The chemical problem at this site is a mixed surface: aromatic and aliphatic side chains lie among charged and polar groups, spread over strands, loops and helices. A binder has to cover the greasy patches while making up for the water it strips from their polar neighbours. The target is chloroplastic 30S ribosomal protein 3 from Euglenaceae, and the starting design is a helical minibinder of 78 residues.

Target sequence: METNFIILRFLWLEKSIAVSLDYSVENNSFPLTEYYFWPQSDAWDDIRIFLENSTWITQSESIYLLNTLTEVINYWQDKNEHDLKNLENAIKLFTRVRFVNS

Starting binder: MTEEQRRALEALRQMLEFLAKDPDKDEETEEELDEVEELLESIVENGYDPEFADKAMEILARLGRRRRAEKAAESFSQ

All structures and binding outcomes here are computed, not measured. Each mutant carries a change in the binder and is compared with the working design, the best one so far.

Problem: Binder R7, in helix 1, rests against target W56, hydrogen bonds to its backbone and forms a salt bridge with target E61. What does R7I do?

Solution: It is predicted to be strongly deleterious and is dropped. The mutant cannot be placed reliably on the target, so its contacts are unknown. Isoleucine's side chain can make neither polar link, which probably matters.

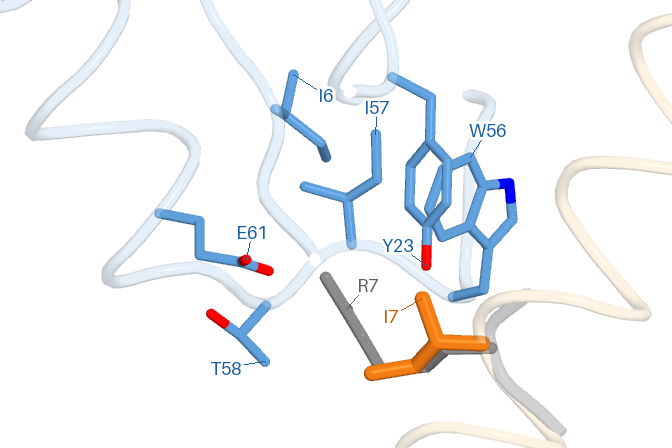
R7I, overlaid on the earlier pose near target W56 and E61, with the old side chain gray, the new one orange and target residues blue. Each close-up shows one of several predicted models, with close polar atoms joined by dashes; the description keeps to bonds found in a majority of the models.

Problem: Binder S75, in helix 3, lies against target F37. How does S75H fare?

Solution: The modelled interface improves, and the change is kept. Histidine also meets F37, and its ring plausibly offers that aromatic neighbour more surface than serine does.

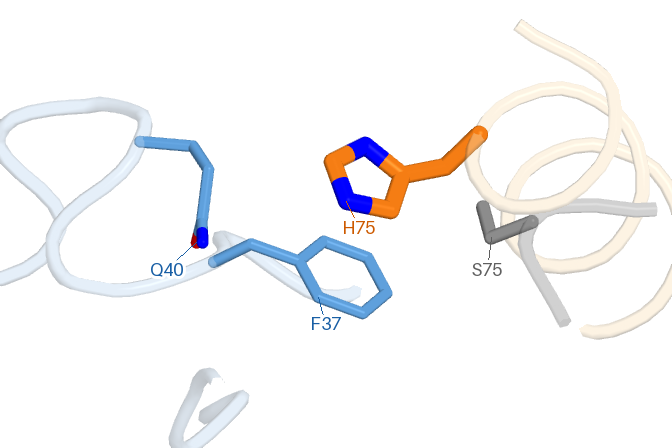
S75H beside target F37 and Q40.

Problem: Binder F18, in helix 1, leans on target E34. What follows from F18Q?

Solution: Predicted affinity is higher, so Q18 joins the working design. It hydrogen bonds to the backbone of target L32. An amide with a partner seems to suit this spot better than a nonpolar ring beside a carboxylate.

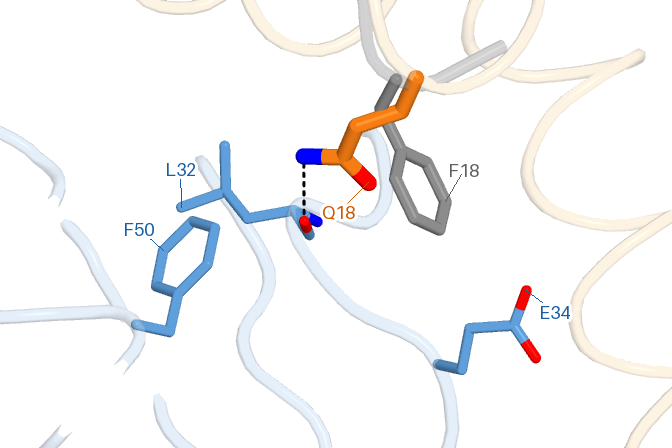
F18Q with target L32, E34 and F50.

Problem: Binder R65, in helix 3, hydrogen bonds to the target backbone at S29 and touches P31. What is the effect of R65V?

Solution: It is predicted to be neutral, and R65 stays. Valine keeps the P31 contact without the hydrogen bond, while binder M57 loses touch with target F30. That bond apparently adds little.

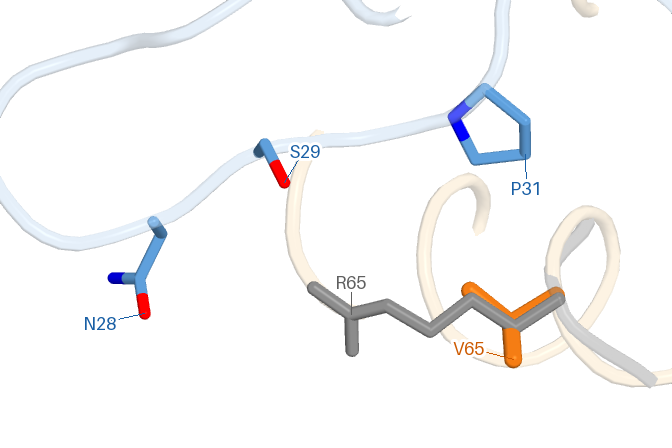
R65V near target N28, S29 and P31.

Problem: Binder R68, in helix 3, forms a salt bridge with target D22 and a hydrogen bond with S20. It also lies along target P31, E34 and Y35, near the like charge of R9. What happens with R68G?

Solution: Predicted affinity is much lower, and the change is rejected. Glycine only grazes Y35. Binder H75 gains a hydrogen bond to target S16, but binder F76 leaves target F37. Removing the side chain probably empties a well-filled space, and glycine may also loosen the helix.

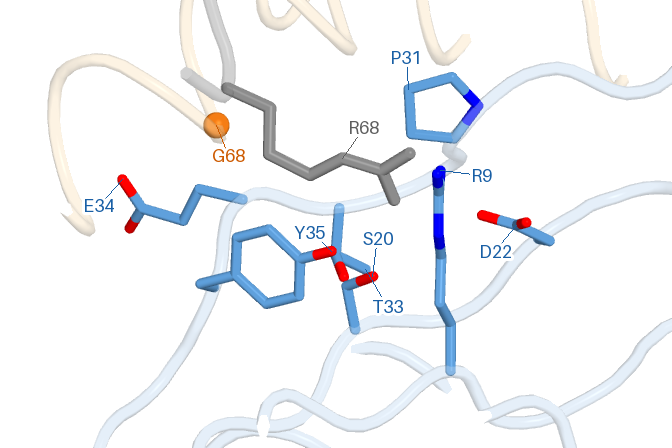
R68G among target R9, S20, D22 and Y35.

Problem: Binder Q18 hydrogen bonds to the backbone of target L32. How does Q18M compare?

Solution: It is predicted to impair binding, so glutamine remains. Methionine merely brushes L32. Both nonpolar residues tried here trail glutamine, suggesting that the hydrogen bond is what counts.

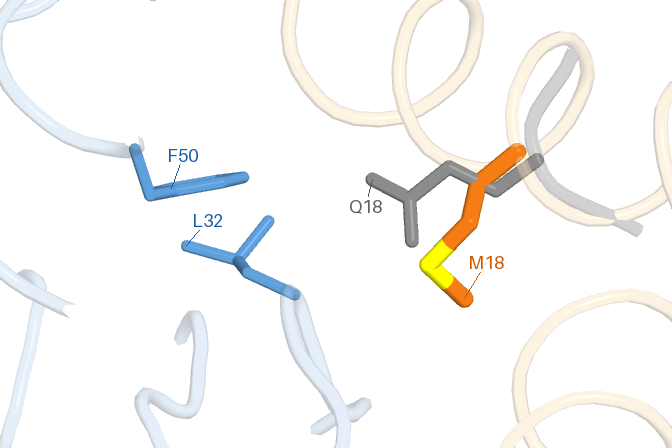
Q18M with target L32 and F50.

Problem: Binder A8, in helix 1, makes only glancing contact with target N4 and Y23. What does A8Y do?

Solution: It is predicted to be beneficial and is carried forward. Tyrosine settles against target Y23, V25 and F30, although binder R67 loses its salt bridge to target E34. Covering this hydrophobic patch, largely beyond alanine's reach, likely outweighs that loss.

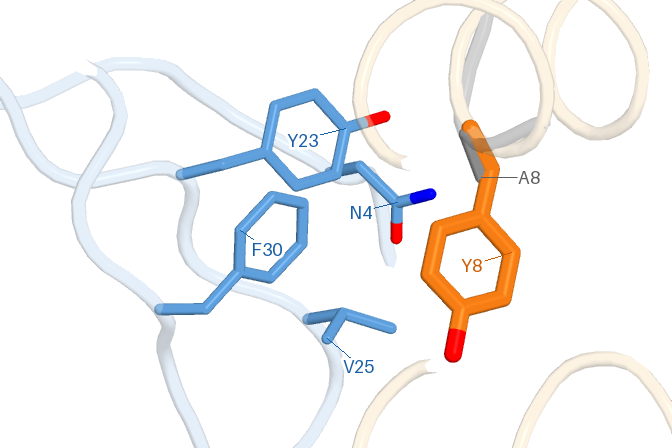
A8Y with target N4, Y23, V25 and F30.

Problem: Binder H75 now touches target F37 and Q40. What comes of H75I?

Solution: The modelled interface deteriorates, and histidine stays. Isoleucine holds on to F37 but not Q40. A flat, polar ring may serve an aromatic and an amide neighbour together better than a branched hydrocarbon can.

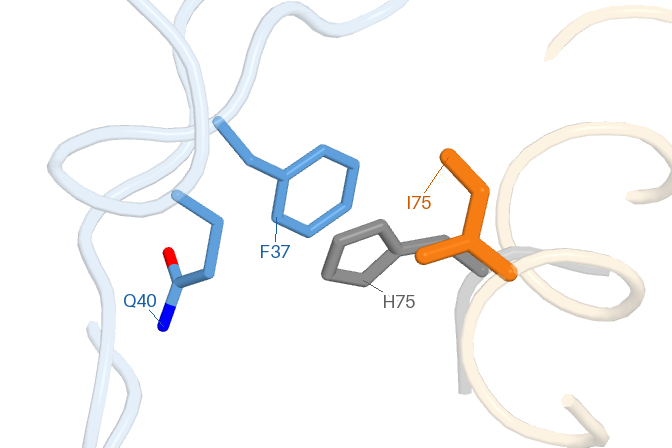
H75I beside target F37 and Q40.

Problem: Binder A72, in helix 3, lightly brushes target Y35 and F37. How does A72G fare?

Solution: It is predicted to be harmful and is set aside. Glycine has no lasting contact with the target, and helix 1 contacts rearrange: binder E4 loses target N4 and binder Y8 loses target F30, while binder M15 and L19 gain packing. Alanine may matter by steadying its helix and the binder's seating.

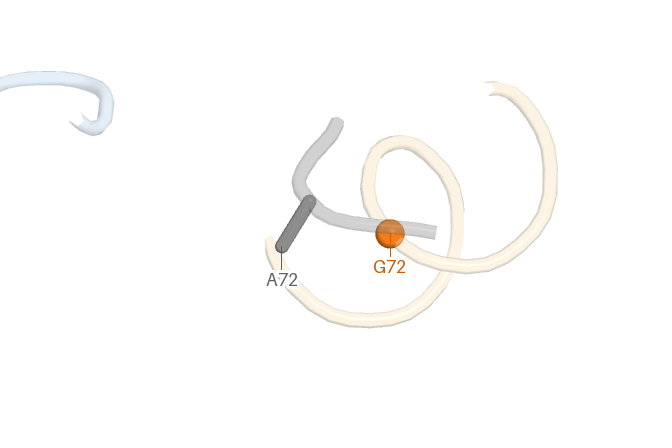
A72G, with the old binder overlaid on the new pose and no target residue near enough to draw.

Problem: Binder F76, in helix 3, sits against target L13 and F37. What is the effect of F76L?

Solution: Predicted affinity is about the same, and F76 is retained. Leucine reaches both residues, so hydrophobic bulk seems sufficient without an aromatic ring.

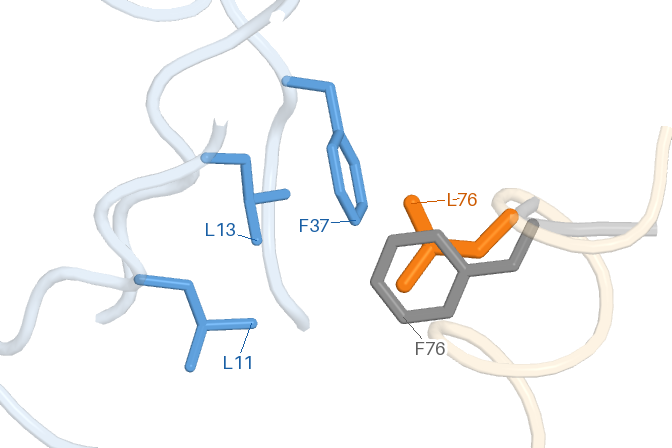
F76L with target L11, L13 and F37.

Problem: Binder R68 still bonds to target S20 and D22 and lies along P31, E34 and Y35, close to R9. What happens with R68Q?

Solution: It is predicted to be harmless, though no gain, so the working design stands. Glutamine keeps the S20 hydrogen bond and the P31 and Y35 packing, and adds a bond to the backbone of target T33. Elsewhere, binder R65 trades target S29 for R9, binder M15 gains target L32, and binder F76 loses target F37. The salt bridge appears replaceable when a polar side chain still fills this space.

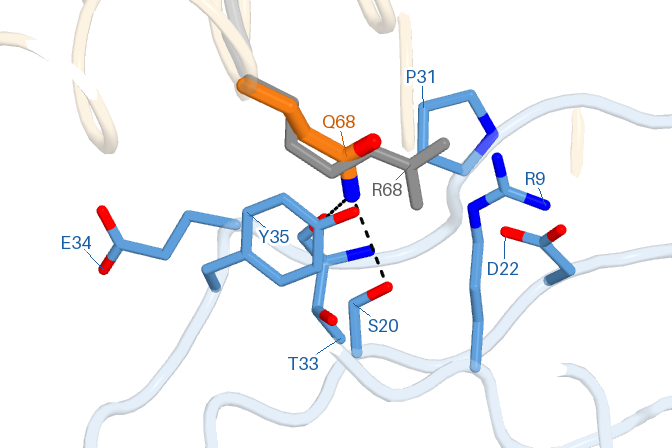
R68Q among target S20, D22, P31, T33 and Y35.

Problem: Binder E4, in helix 1, touches target N4 and hydrogen bonds to its backbone. What does E4K do?

Solution: The change is predicted to be neutral and is not adopted. Lysine still touches N4 and hydrogen bonds to target T3 instead. The sign of the charge seems unimportant here.

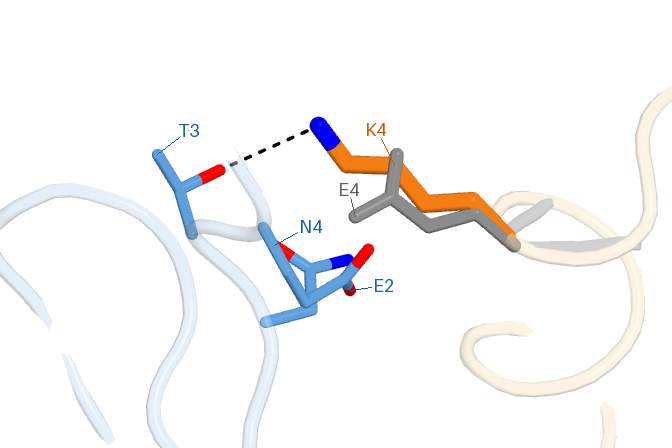
E4K near target E2, T3 and N4.

Problem: Binder K71, in helix 3, just reaches target E34. How does K71R compare?

Solution: The modelled interface is about as good as before, and K71 stays. Arginine lies more fully against E34 but forms no salt bridge, which may be why the added contact brings no clear benefit.

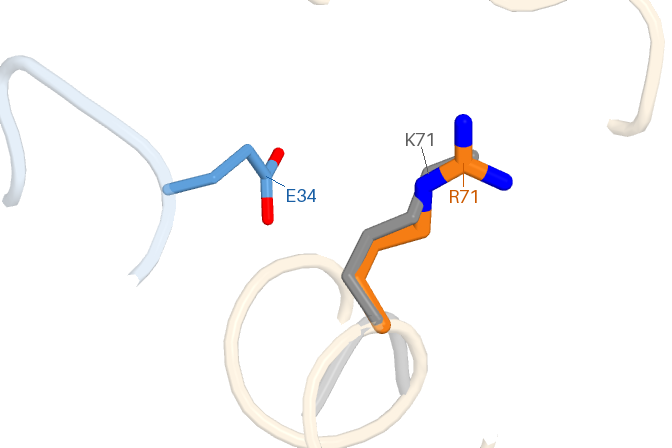
K71R beside target E34.

Problem: Binder R68 has its polar links to target S20 and D22 and its packing along P31, E34 and Y35. What follows from R68A?

Solution: It is predicted to impair binding severely and is discarded. Alanine keeps only Y35, and binder F76 loses target F37. Since alanine favors helices, flexibility alone is unlikely to explain the glycine result. Both small residues lack the reach and hydrogen bonding that arginine and glutamine share.

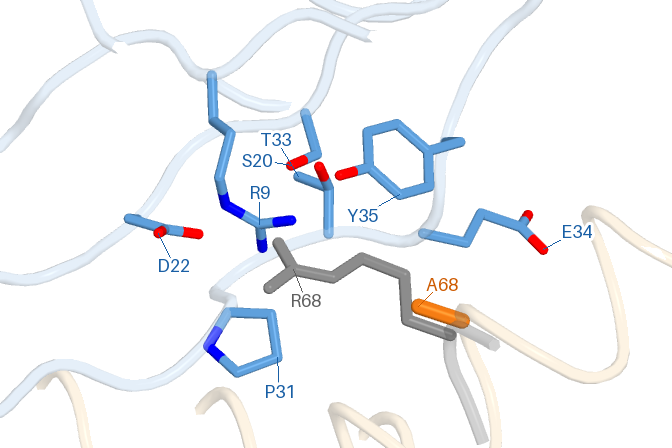
R68A among target S20, D22, P31 and Y35.

Problem: Binder R7 still engages target W56 and E61, now in a design carrying Y8, Q18 and H75. What does R7I do in this setting?

Solution: The modelled interface deteriorates sharply, so arginine remains. Isoleucine touches W56 but makes neither the backbone hydrogen bond nor the salt bridge. Binder E4 and Y8 lose target N4 and V25 respectively, despite new packing elsewhere. Arginine's polar links probably anchor this end of helix 1.

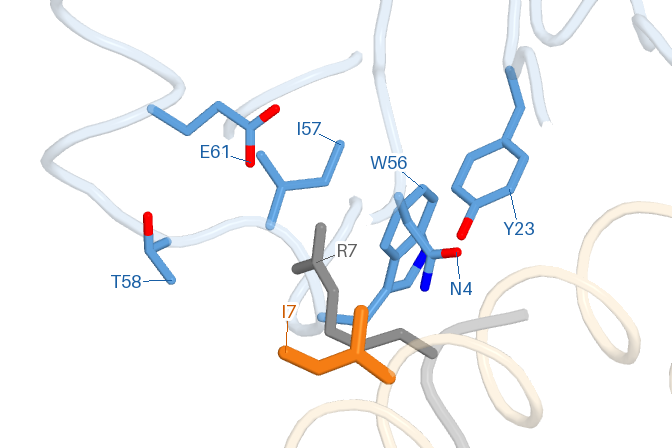
R7I with target N4, Y23, W56 and E61.

Problem: Binder R65 now hydrogen bonds to target N28 and the backbone of S29. What comes of R65D?

Solution: Predicted affinity is essentially unchanged, and R65 is kept. Aspartate makes neither bond and only skims target P31. As with valine, the bonds and the positive charge appear dispensable.

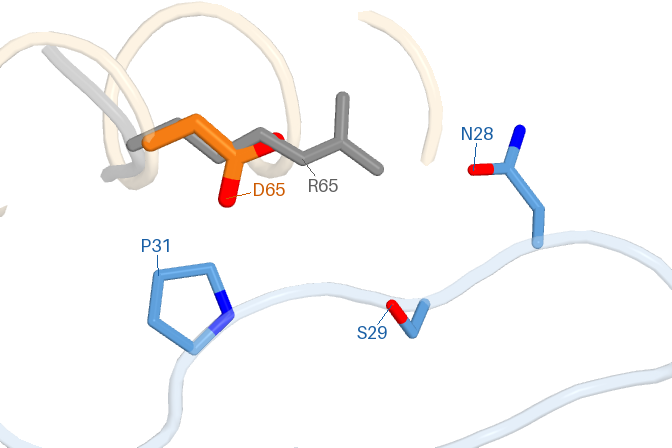
R65D near target N28, S29 and P31.

Problem: With binder R65 making the same bonds to target N28 and S29, how does R65L fare?

Solution: It is predicted to be deleterious and is not kept. Leucine rests on target P31, just as the tolerated valine does, so the contacts do not explain the difference.

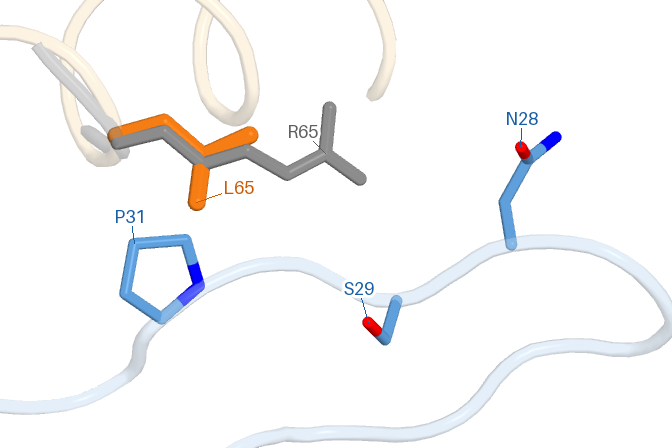
R65L near target N28, S29 and P31.

The best design overall is A8Y+F18Q+S75H, with a confidently modelled interface and predicted binding far better than that of the start.

Final binder: MTEEQRRYLEALRQMLEQLAKDPDKDEETEEELDEVEELLESIVENGYDPEFADKAMEILARLGRRRRAEKAAEHFSQ

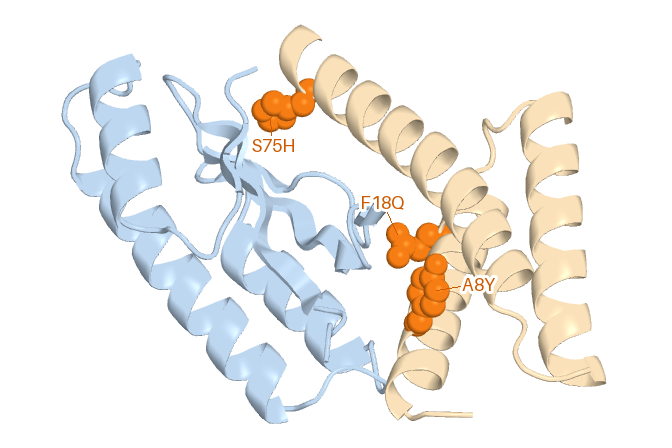
The final complex, with the target pale blue, the binder pale orange and the side chains changed by A8Y+F18Q+S75H as orange spheres.

The predictions favor a binder that holds this target with two helices, each with a polar anchor. Binder position 7 prefers arginine, linking target W56 and E61. Position 68 needs a long polar side chain, arginine or glutamine, that bonds to target S20 and covers P31 and Y35.

Around these anchors, the predictions favor tyrosine at 8 over target Y23, V25 and F30, glutamine at 18 for the target's L32 backbone, and histidine at 75 against target F37 and Q40. Phenylalanine or leucine serves at 76. Binder A11, L12, M15, M57 and A61 also surround target F30, and binder Q14 bonds to target S54 and W56, but these positions are untested.

Binder positions 4, 65 and 71 allow some latitude, apart from leucine at 65. The other choices predicted to be harmful are very small residues at 68, glycine at 72, and nonpolar replacements for the polar side chains at 7, 18 and 75.